# Minibinder variants against rubrerythrin

The site on this rubrerythrin, from a PVC group bacterium, posed a problem of mixed chemistry. Its largely helical surface set leucine, isoleucine and valine side chains among acidic and basic ones. A binder had to cover nonpolar surface while leaving the nearby charges either paired or open to water.

Target sequence: MATNHDMINELRKSYAMELETVENYLANSIDLDGVRAEEIKKALLRDIEEELGHARKLGNLIKVLEGRVPGSLDLARGQRYLQPPDDSTDLIAVIRGVIRAEEEAIDQYKKLIKMRDPVDLVTQDLILEITGEEQAHRRQFIGFLYEYERGEAKRLTAAAA

Starting minibinder, 80 residues: GTLEKFERVMRRLLKFIAETGSSAHDPRASGEGRETSAKDYQFFKRVFYLTKAAYNKYRAKLGLPPDPESEEERRVLRAP

The predicted pose of the binder on its target:
């Protein structure tokens, strides 16, 4: 059974992760070029609003548990996979980065869900709500990936002839 | 109240179980994608059963009988 201290530490990691995601989604939504980028940019901008909401809810829970919400100097960084690619038209790199970010978020939230034993209903209620939104975002971007990978496969097959 | 929170959490879990179960068999997904969905499916099922056990323990404190398995629970939790 995790202590409040352990829970606060994991919530601080989740808080930092959500804010880093906001920063990288914003960067990608600005830096991405191309006519096919418009739907990806629109999705990133909508997701920024939700990720900020997640950060607020996680921060409030940290306060409820009498923890301290980290300021910018204490926010962990680690999303190398979500940095804007050098080729600003590389939609697939951005889409894959988002999918990985959502998968890592879901893994972190699965950890939070099971940290307390017996069941911590208050934490689970909040974290499941957030996890549902992350899963919907992940599924949307997987759908984008299906379309773009199909197009790439057709180009490679045509070029090989 | 607490009964309502249990019920809301269980509803959310059933939705996750149904969605990850469907994605685990999605022919458009990669093999890795289907495997990830299958792991999530099993994870959320385990959390659901723990939550339902806690819910029934709480119901017992209130003098209520255990909550029977609903048709939705049977369909979602026992899907092949």
């Amino acid at each position: 059974m995790a202590t409040n201290h352990d829970m606060i530490n994991e919530l601080r990691k989740s808080y930092a992760m959500e804010l880093e995601t906001v920063e990288n989604y914003l960067a990608n939504s600005i830096d991405l070029d191309g006519v096919r980028a418009e739907e990806i940019k629109k999705a990133l901008l909508r997701d920024i609003e939700e990720e900020l909401g997640h950060a607020r809810k996680l921060g409030n829970l940290i306060k409820v548990l009498e923890g301290r919400v980290p300021g910018s100097l204490d926010l962990a960084r680690g999303q190398r996979y979500l940095q804007p690619p050098d080729d600003s038209t590389d939609l697939i790199a951005v889409i894959r980065g988002v999918i990985r970010a959502e998968e890592e978020a879901i893994d972190q939230y699965k950890k939070l869900i099971k940290m307390r034993d017996p069941v911590d209903l208050v934490t689970q209620d909040l974290i499941l709500e957030i996890t549902g939104e992350e899963q919907a975002h992940r599924r949307q971007f997987i759908g984008f990936l299906y379309e773009y990978e199909r197009g790439e496969a057709k180009r490679l097959t045509a070029a090989a002839a | 109240g607490t009964l309502e929170k249990f019920e809301r959490v269980m509803r959310r879990l059933l939705k996750f179980i149904a969605e990850t179960g469907s994605s685990a068999h999605d022919p458009r997904a990669s093999g890795e994608g289907r495997e990830t969905s299958a792991k999530d499916y099993q994870f959320f099922k385990r959390v659901f059963y723990l939550t339902k056990a806690a819910y029934n323990k709480y119901r017992a404190k209130l003098g209520l009988p255990p909550d029977p398995e609903s048709e939705e629970e049977r369909r979602v939790l026992r899907a092949p």

All structures and changes in binding were predicted by computation, and none was checked by measurement. Each mutant carried one edit to the template, meaning the best design up to that point. Target residues are always marked as such, and all others belong to the binder.

In the starting model, binder helix 1 ran along the target from L121 to Q135. The loop after it reached target Y146, and helix 2 lay against target K110, I113 and V119.

1. F6L, in helix 1: predicted to be a worse binder. Leucine rested against target L121 as phenylalanine had, but neighbouring V9 lost its contact with that residue. A salt bridge appeared between D26 and target R139 and evidently did not compensate. The branched side chain may have disturbed the local fit, though the contacts did not settle the cause. The starting design remained the template.

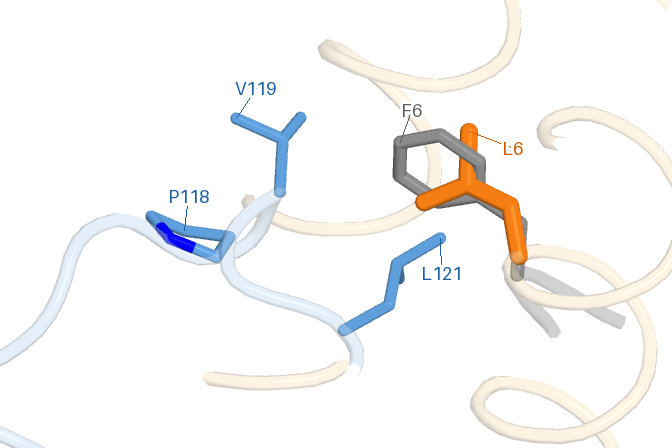
F6L beside target P118, V119 and L121, with the old side chain in gray, the new one in orange and target residues in blue. In every panel, a dashed line is a polar contact in that particular model; the description keeps to bonds found in a majority of the models.

2. The modeled complex suggested that R28K, in the loop, tightened binding relative to the template. Both side chains leaned on target Y146, and the lysine also came close to target R139, normally an unfavorable meeting of positive charges. Elsewhere, D26 formed a salt bridge with target R139, the backbone of G33 hydrogen-bonded to target R138, and T36 met target E103. The benefit probably came from better seating of the loop and the start of helix 2. This mutant became the template.

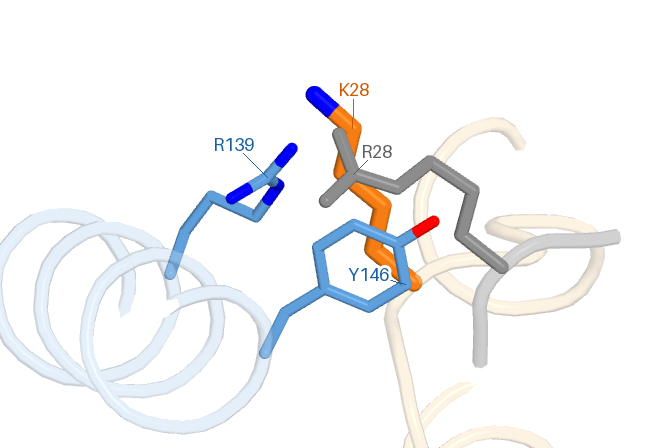
R28K with target R139 and Y146.

3. With L50I introduced in helix 2, the predicted affinity held about steady. Leucine had only grazed target V119, whereas isoleucine settled against target P118. Moving a nonpolar contact along this target loop seemed to be worth little, and the template kept L50.

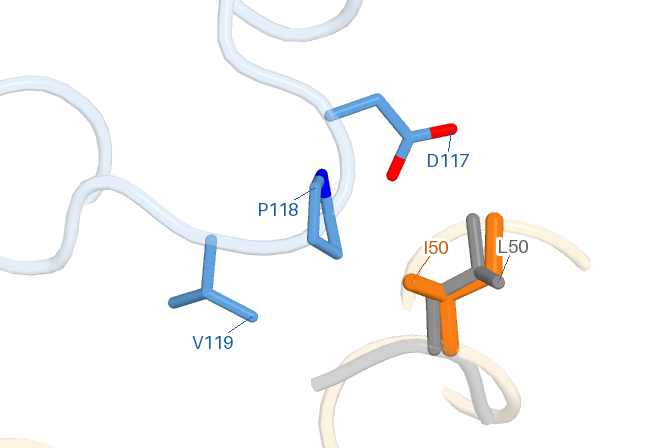
L50I near target D117, P118 and V119.

4. With D40N, in helix 2, the modeled association with the target seemed to improve. Aspartate had formed a salt bridge with target K110, but it had also sat near the negative charge of target D107. Asparagine, similar in size and uncharged, hydrogen-bonded to target K110 without that repulsion. A salt bridge can be a poor bargain when its partner has an acidic neighbour, which was the likely case here. The edit joined R28K in the template.

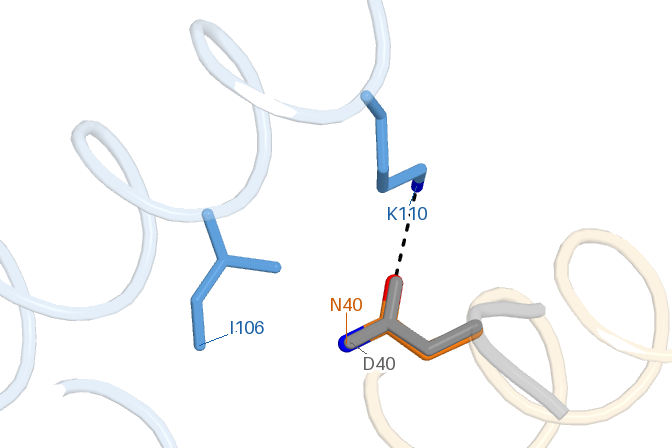
D40N with target I106 and K110.

5. Carrying S37Y, in helix 2, the computed complex appeared far less stable than the template. Tyrosine still hydrogen-bonded to target R138, as serine had, and it added contact with target I142. However, G33 lost its backbone hydrogen bond to target R138, T36 left target E103, and F43 left target K114. Losses spread over several turns suggested that the large ring had pushed the helix out of position. S37 was retained.

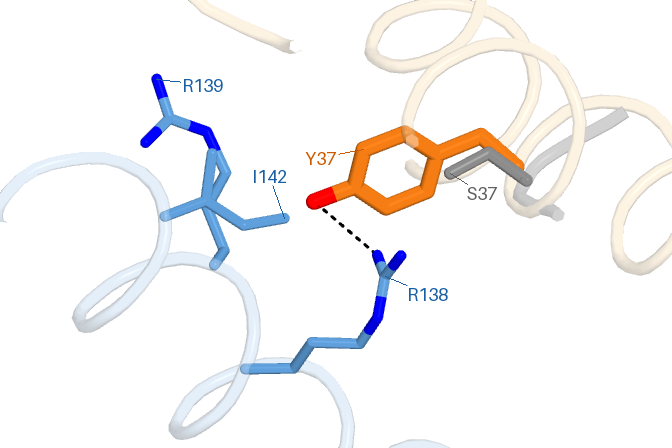
S37Y among target R138, R139 and I142.

6. A54R, in helix 2: probably a neutral change in predicted binding. Alanine had made only marginal contact with target P118, while arginine lay against both target P118 and V119. It formed no salt bridge, and the added contact may have been offset by the cost of ordering a long, flexible side chain. The edit was not carried forward.

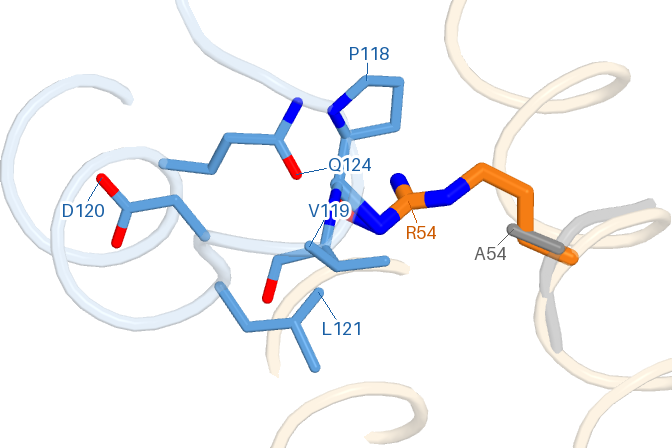
A54R near target P118, V119, D120, L121 and Q124.

7. The model suggested that R12S, in helix 1, loosened binding compared with the template. Arginine had paired its charged tip with target D125 and laid its long side chain along target L128 and E129. Serine made no lasting contact with the target, presumably being too short. Charge pairing and packing disappeared together, so their separate contributions could not be judged. R12 stayed.

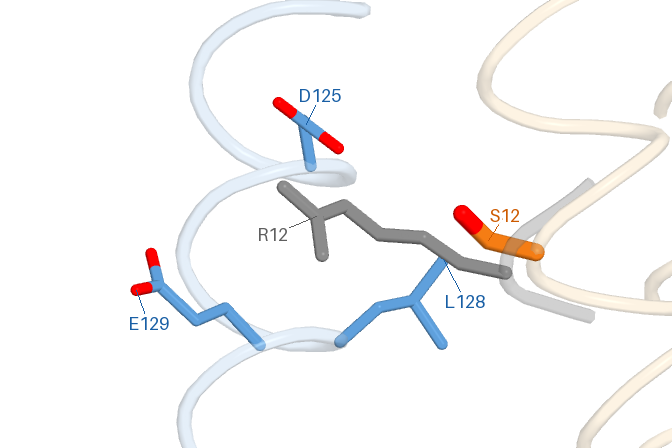
R12S with target D125, L128 and E129.

8. With D26A introduced in the loop, the predicted affinity fell. Aspartate had held the salt bridge to target R139 that entered the template alongside R28K, and alanine found no stable partner. The acid probably helped anchor the loop, and it may also have eased the approach of K28 to the same target arginine. The template kept D26.

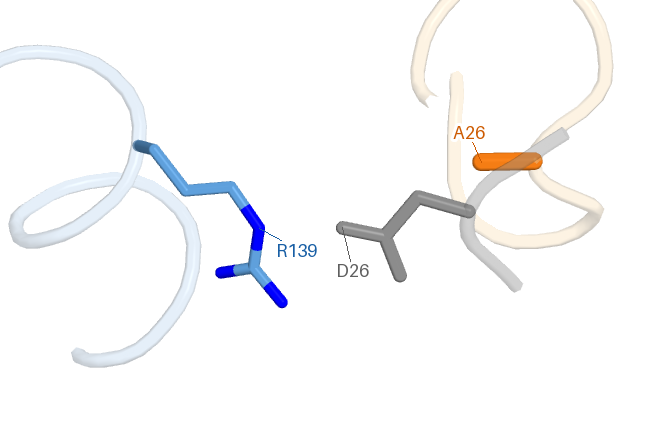
D26A with target R139.

9. With L50M, in helix 2, the computed association seemed to hold. In this template leucine brushed target P118, and methionine made similarly faint contact with target D117 and V119. F44 also gained contact with target K110, without evident benefit. Taken with L50I, this suggested a peripheral position that accepted several nonpolar shapes. The template was unchanged.

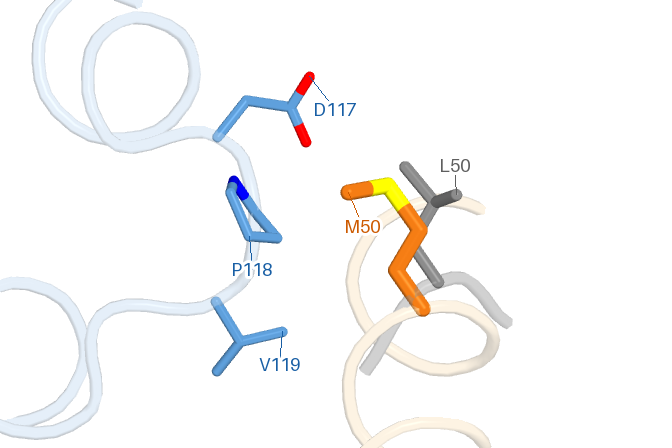
L50M near target D117, P118 and V119.

10. Carrying F16I, in helix 1, the modeled complex appeared far more stable than the template. Isoleucine covered the same patch as phenylalanine, formed by target L128, T131 and G132, so the contact changes lay elsewhere. R12 gained a hydrogen bond to the backbone of target D125, T20 met target Q135, and F44 met target K110, although F43 parted from target K114. One plausible reading was that the more compact side chain let helix 1 sit closer while still covering the patch. F16I was carried forward with R28K and D40N.

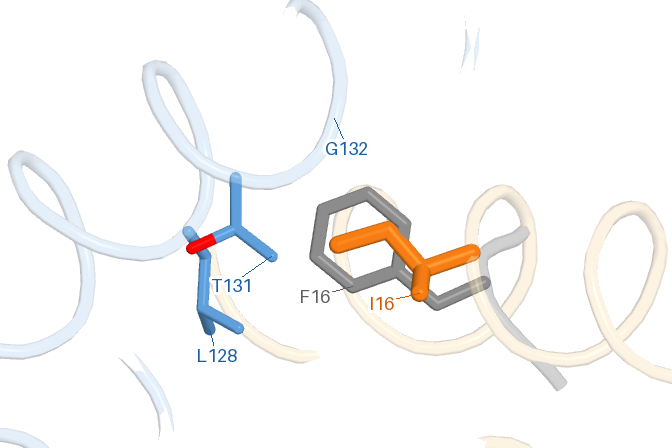
F16I against target L128, T131 and G132.

11. S22A, in helix 1: predicted to be roughly neutral. Neither serine nor alanine held a steady contact with the target, so removing the hydroxyl took nothing obvious from the interface. The template kept S22.

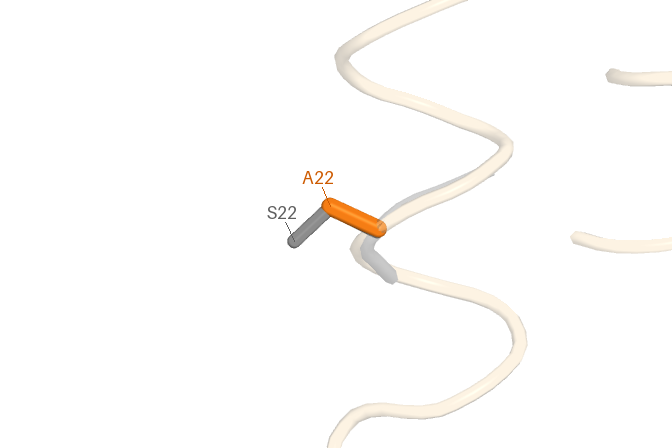
S22A, with no target residue close enough to be drawn.

12. The modeled complex suggested that K15A, in helix 1, left binding much as it was in the template. Neither side chain engaged the target consistently, but the polar contacts nearby rearranged. Target R139 gained a salt bridge from E19 and a hydrogen bond from S22, and it was no longer close to K28. Meanwhile, S23 lost its hydrogen bond to target Q135. These changes apparently cancelled or counted for little, and the edit was not adopted.

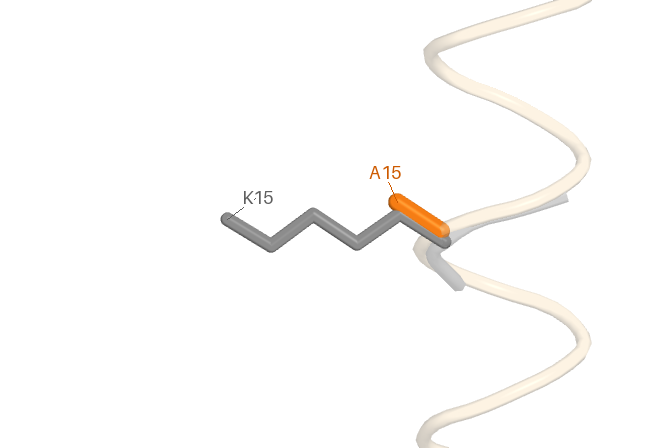
K15A, with no target residue near enough to appear.

13. With T51A introduced in helix 2, the expected affinity stayed about level. Threonine had skimmed target Q124, and alanine skimmed target P118 instead. F43 regained target K114, while V9 lost target L121, R12 lost its hydrogen bond to the backbone of target D125, and R46 lost its salt bridge to target D117. The contacts did not explain why these losses cost so little. T51 remained in the template.

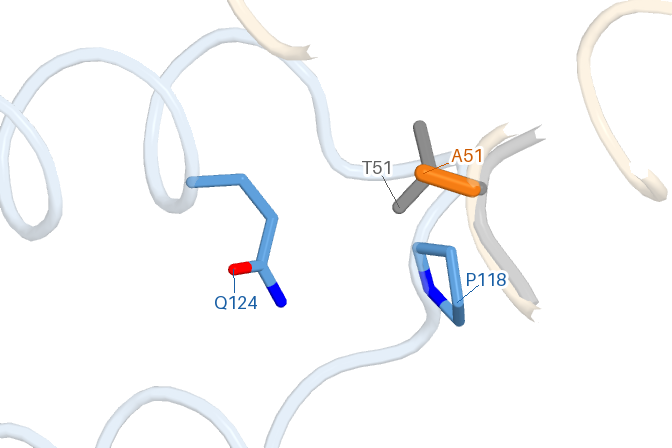
T51A near target P118 and Q124.

14. With G33A, early in helix 2, the predicted association seemed unchanged. The hydrogen bond to target R138 came from the backbone at this position, so alanine could make it just as glycine had. There appeared to be room for a methyl group but no reward for it, and G33 was kept.

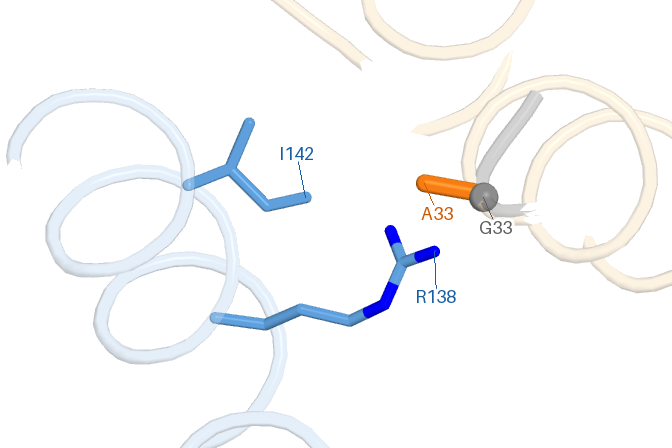
G33A with target R138 and I142.

15. Carrying F6S, in helix 1, the computed complex appeared about as stable as the template. Serine still touched target L121, and F43 regained target K114. The aromatic ring therefore seemed dispensable here, which argued against blaming the F6L result simply on lost bulk. The two edits were made on different templates, however, and the contacts did not explain their different outcomes. F6 stayed.

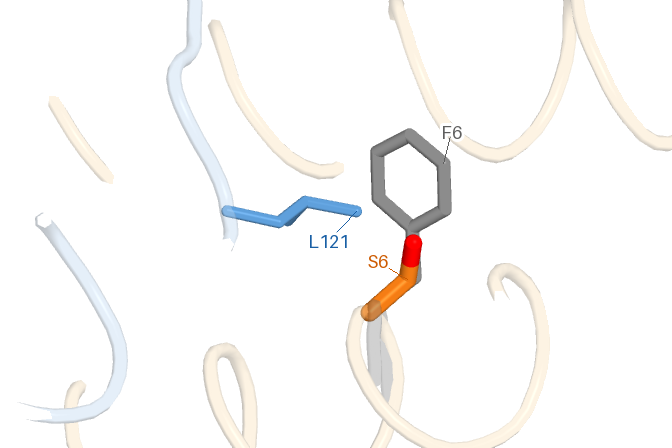
F6S beside target L121.

16. F44L, in helix 2: predicted to weaken binding. Phenylalanine had spanned target K110, L128 and T131, reaching both helical stretches of the site. Leucine made only glancing contact with target L128 and Q135. In addition, V9 lost target Q124, I16 lost target T131, and S23 lost its hydrogen bond to target Q135. A new hydrogen bond from T20 to target Q135 and contacts from T36 and F43 to target R138 and K114, respectively, did not make up the difference. The ring probably filled a central space that leucine could not, and F44 was retained.

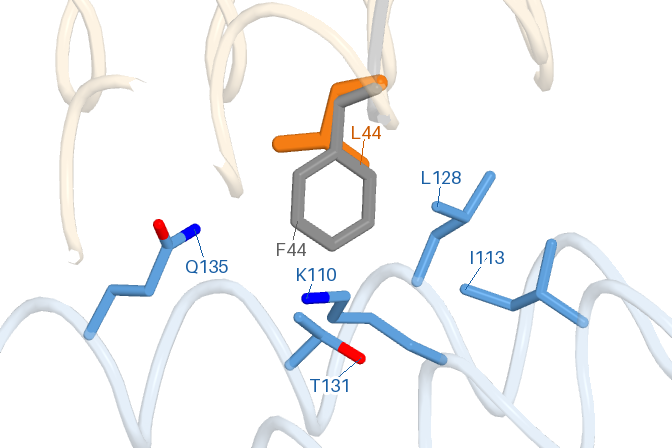
F44L among target K110, I113, L128, T131 and Q135.

17. The model suggested that E19Y, in helix 1, loosened binding relative to the template. Glutamate had scarcely reached target G132 and Q135, whereas tyrosine lay across target Q135, A136 and R139. At the same time, T20 and S23 both lost their hold on target Q135, and V9 lost target L121. As with S37Y, a bulky ring seemed to gain its own contacts at the expense of others. The edit was dropped.

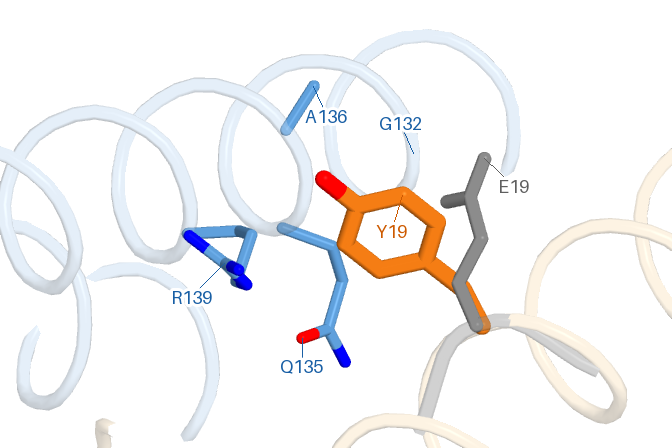
E19Y with target G132, Q135, A136 and R139.

The best design overall carried R28K, D40N and F16I. Its predicted binding was far better than that of the starting design, and its interface was modeled with confidence.

Final sequence: GTLEKFERVMRRLLKIIAETGSSAHDPKASGEGRETSAKNYQFFKRVFYLTKAAYNKYRAKLGLPPDPESEEERRVLRAP

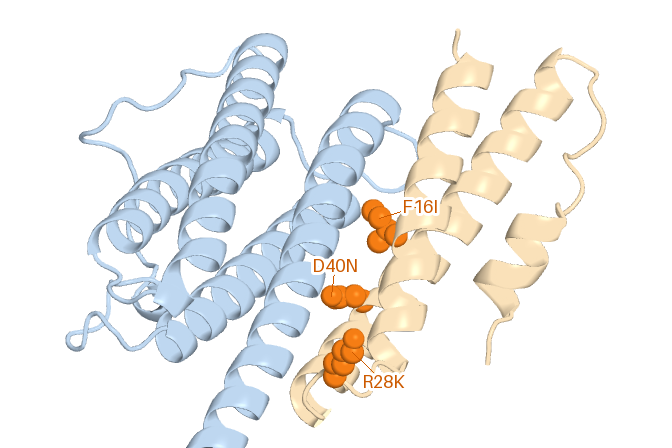
The whole final complex, with the target in pale blue, the binder in pale orange and the side chains that differ from the start as orange spheres.

The predictions favored a nonpolar center over target L128 and T131, with size matched to each position: compact, branched isoleucine at 16 and a full aromatic ring at 44. V9 and L13 extended this surface in the final model, and F43 and V47 covered target I113, although none of those positions was varied.

Around that center, the predictions favored polar side chains suited to their whole neighbourhood. These were a long, basic R12 facing target D125, an acidic D26 facing target R139, and a neutral amide at 40, where target K110 lay beside target D107. Lysine was preferred to arginine at 28, next to target Y146, and a small serine suited position 37, next to target R138.

The substitutions tried at 15, 22, 33, 50, 51 and 54 made little difference, and position 6 tolerated serine but, on an earlier template, not leucine. The predictions argued against stripping the charged side chains from 12 or 26, restoring the acid at 40, shrinking F44 to leucine, or placing tyrosine at 19 or 37, where added bulk appeared to displace existing contacts.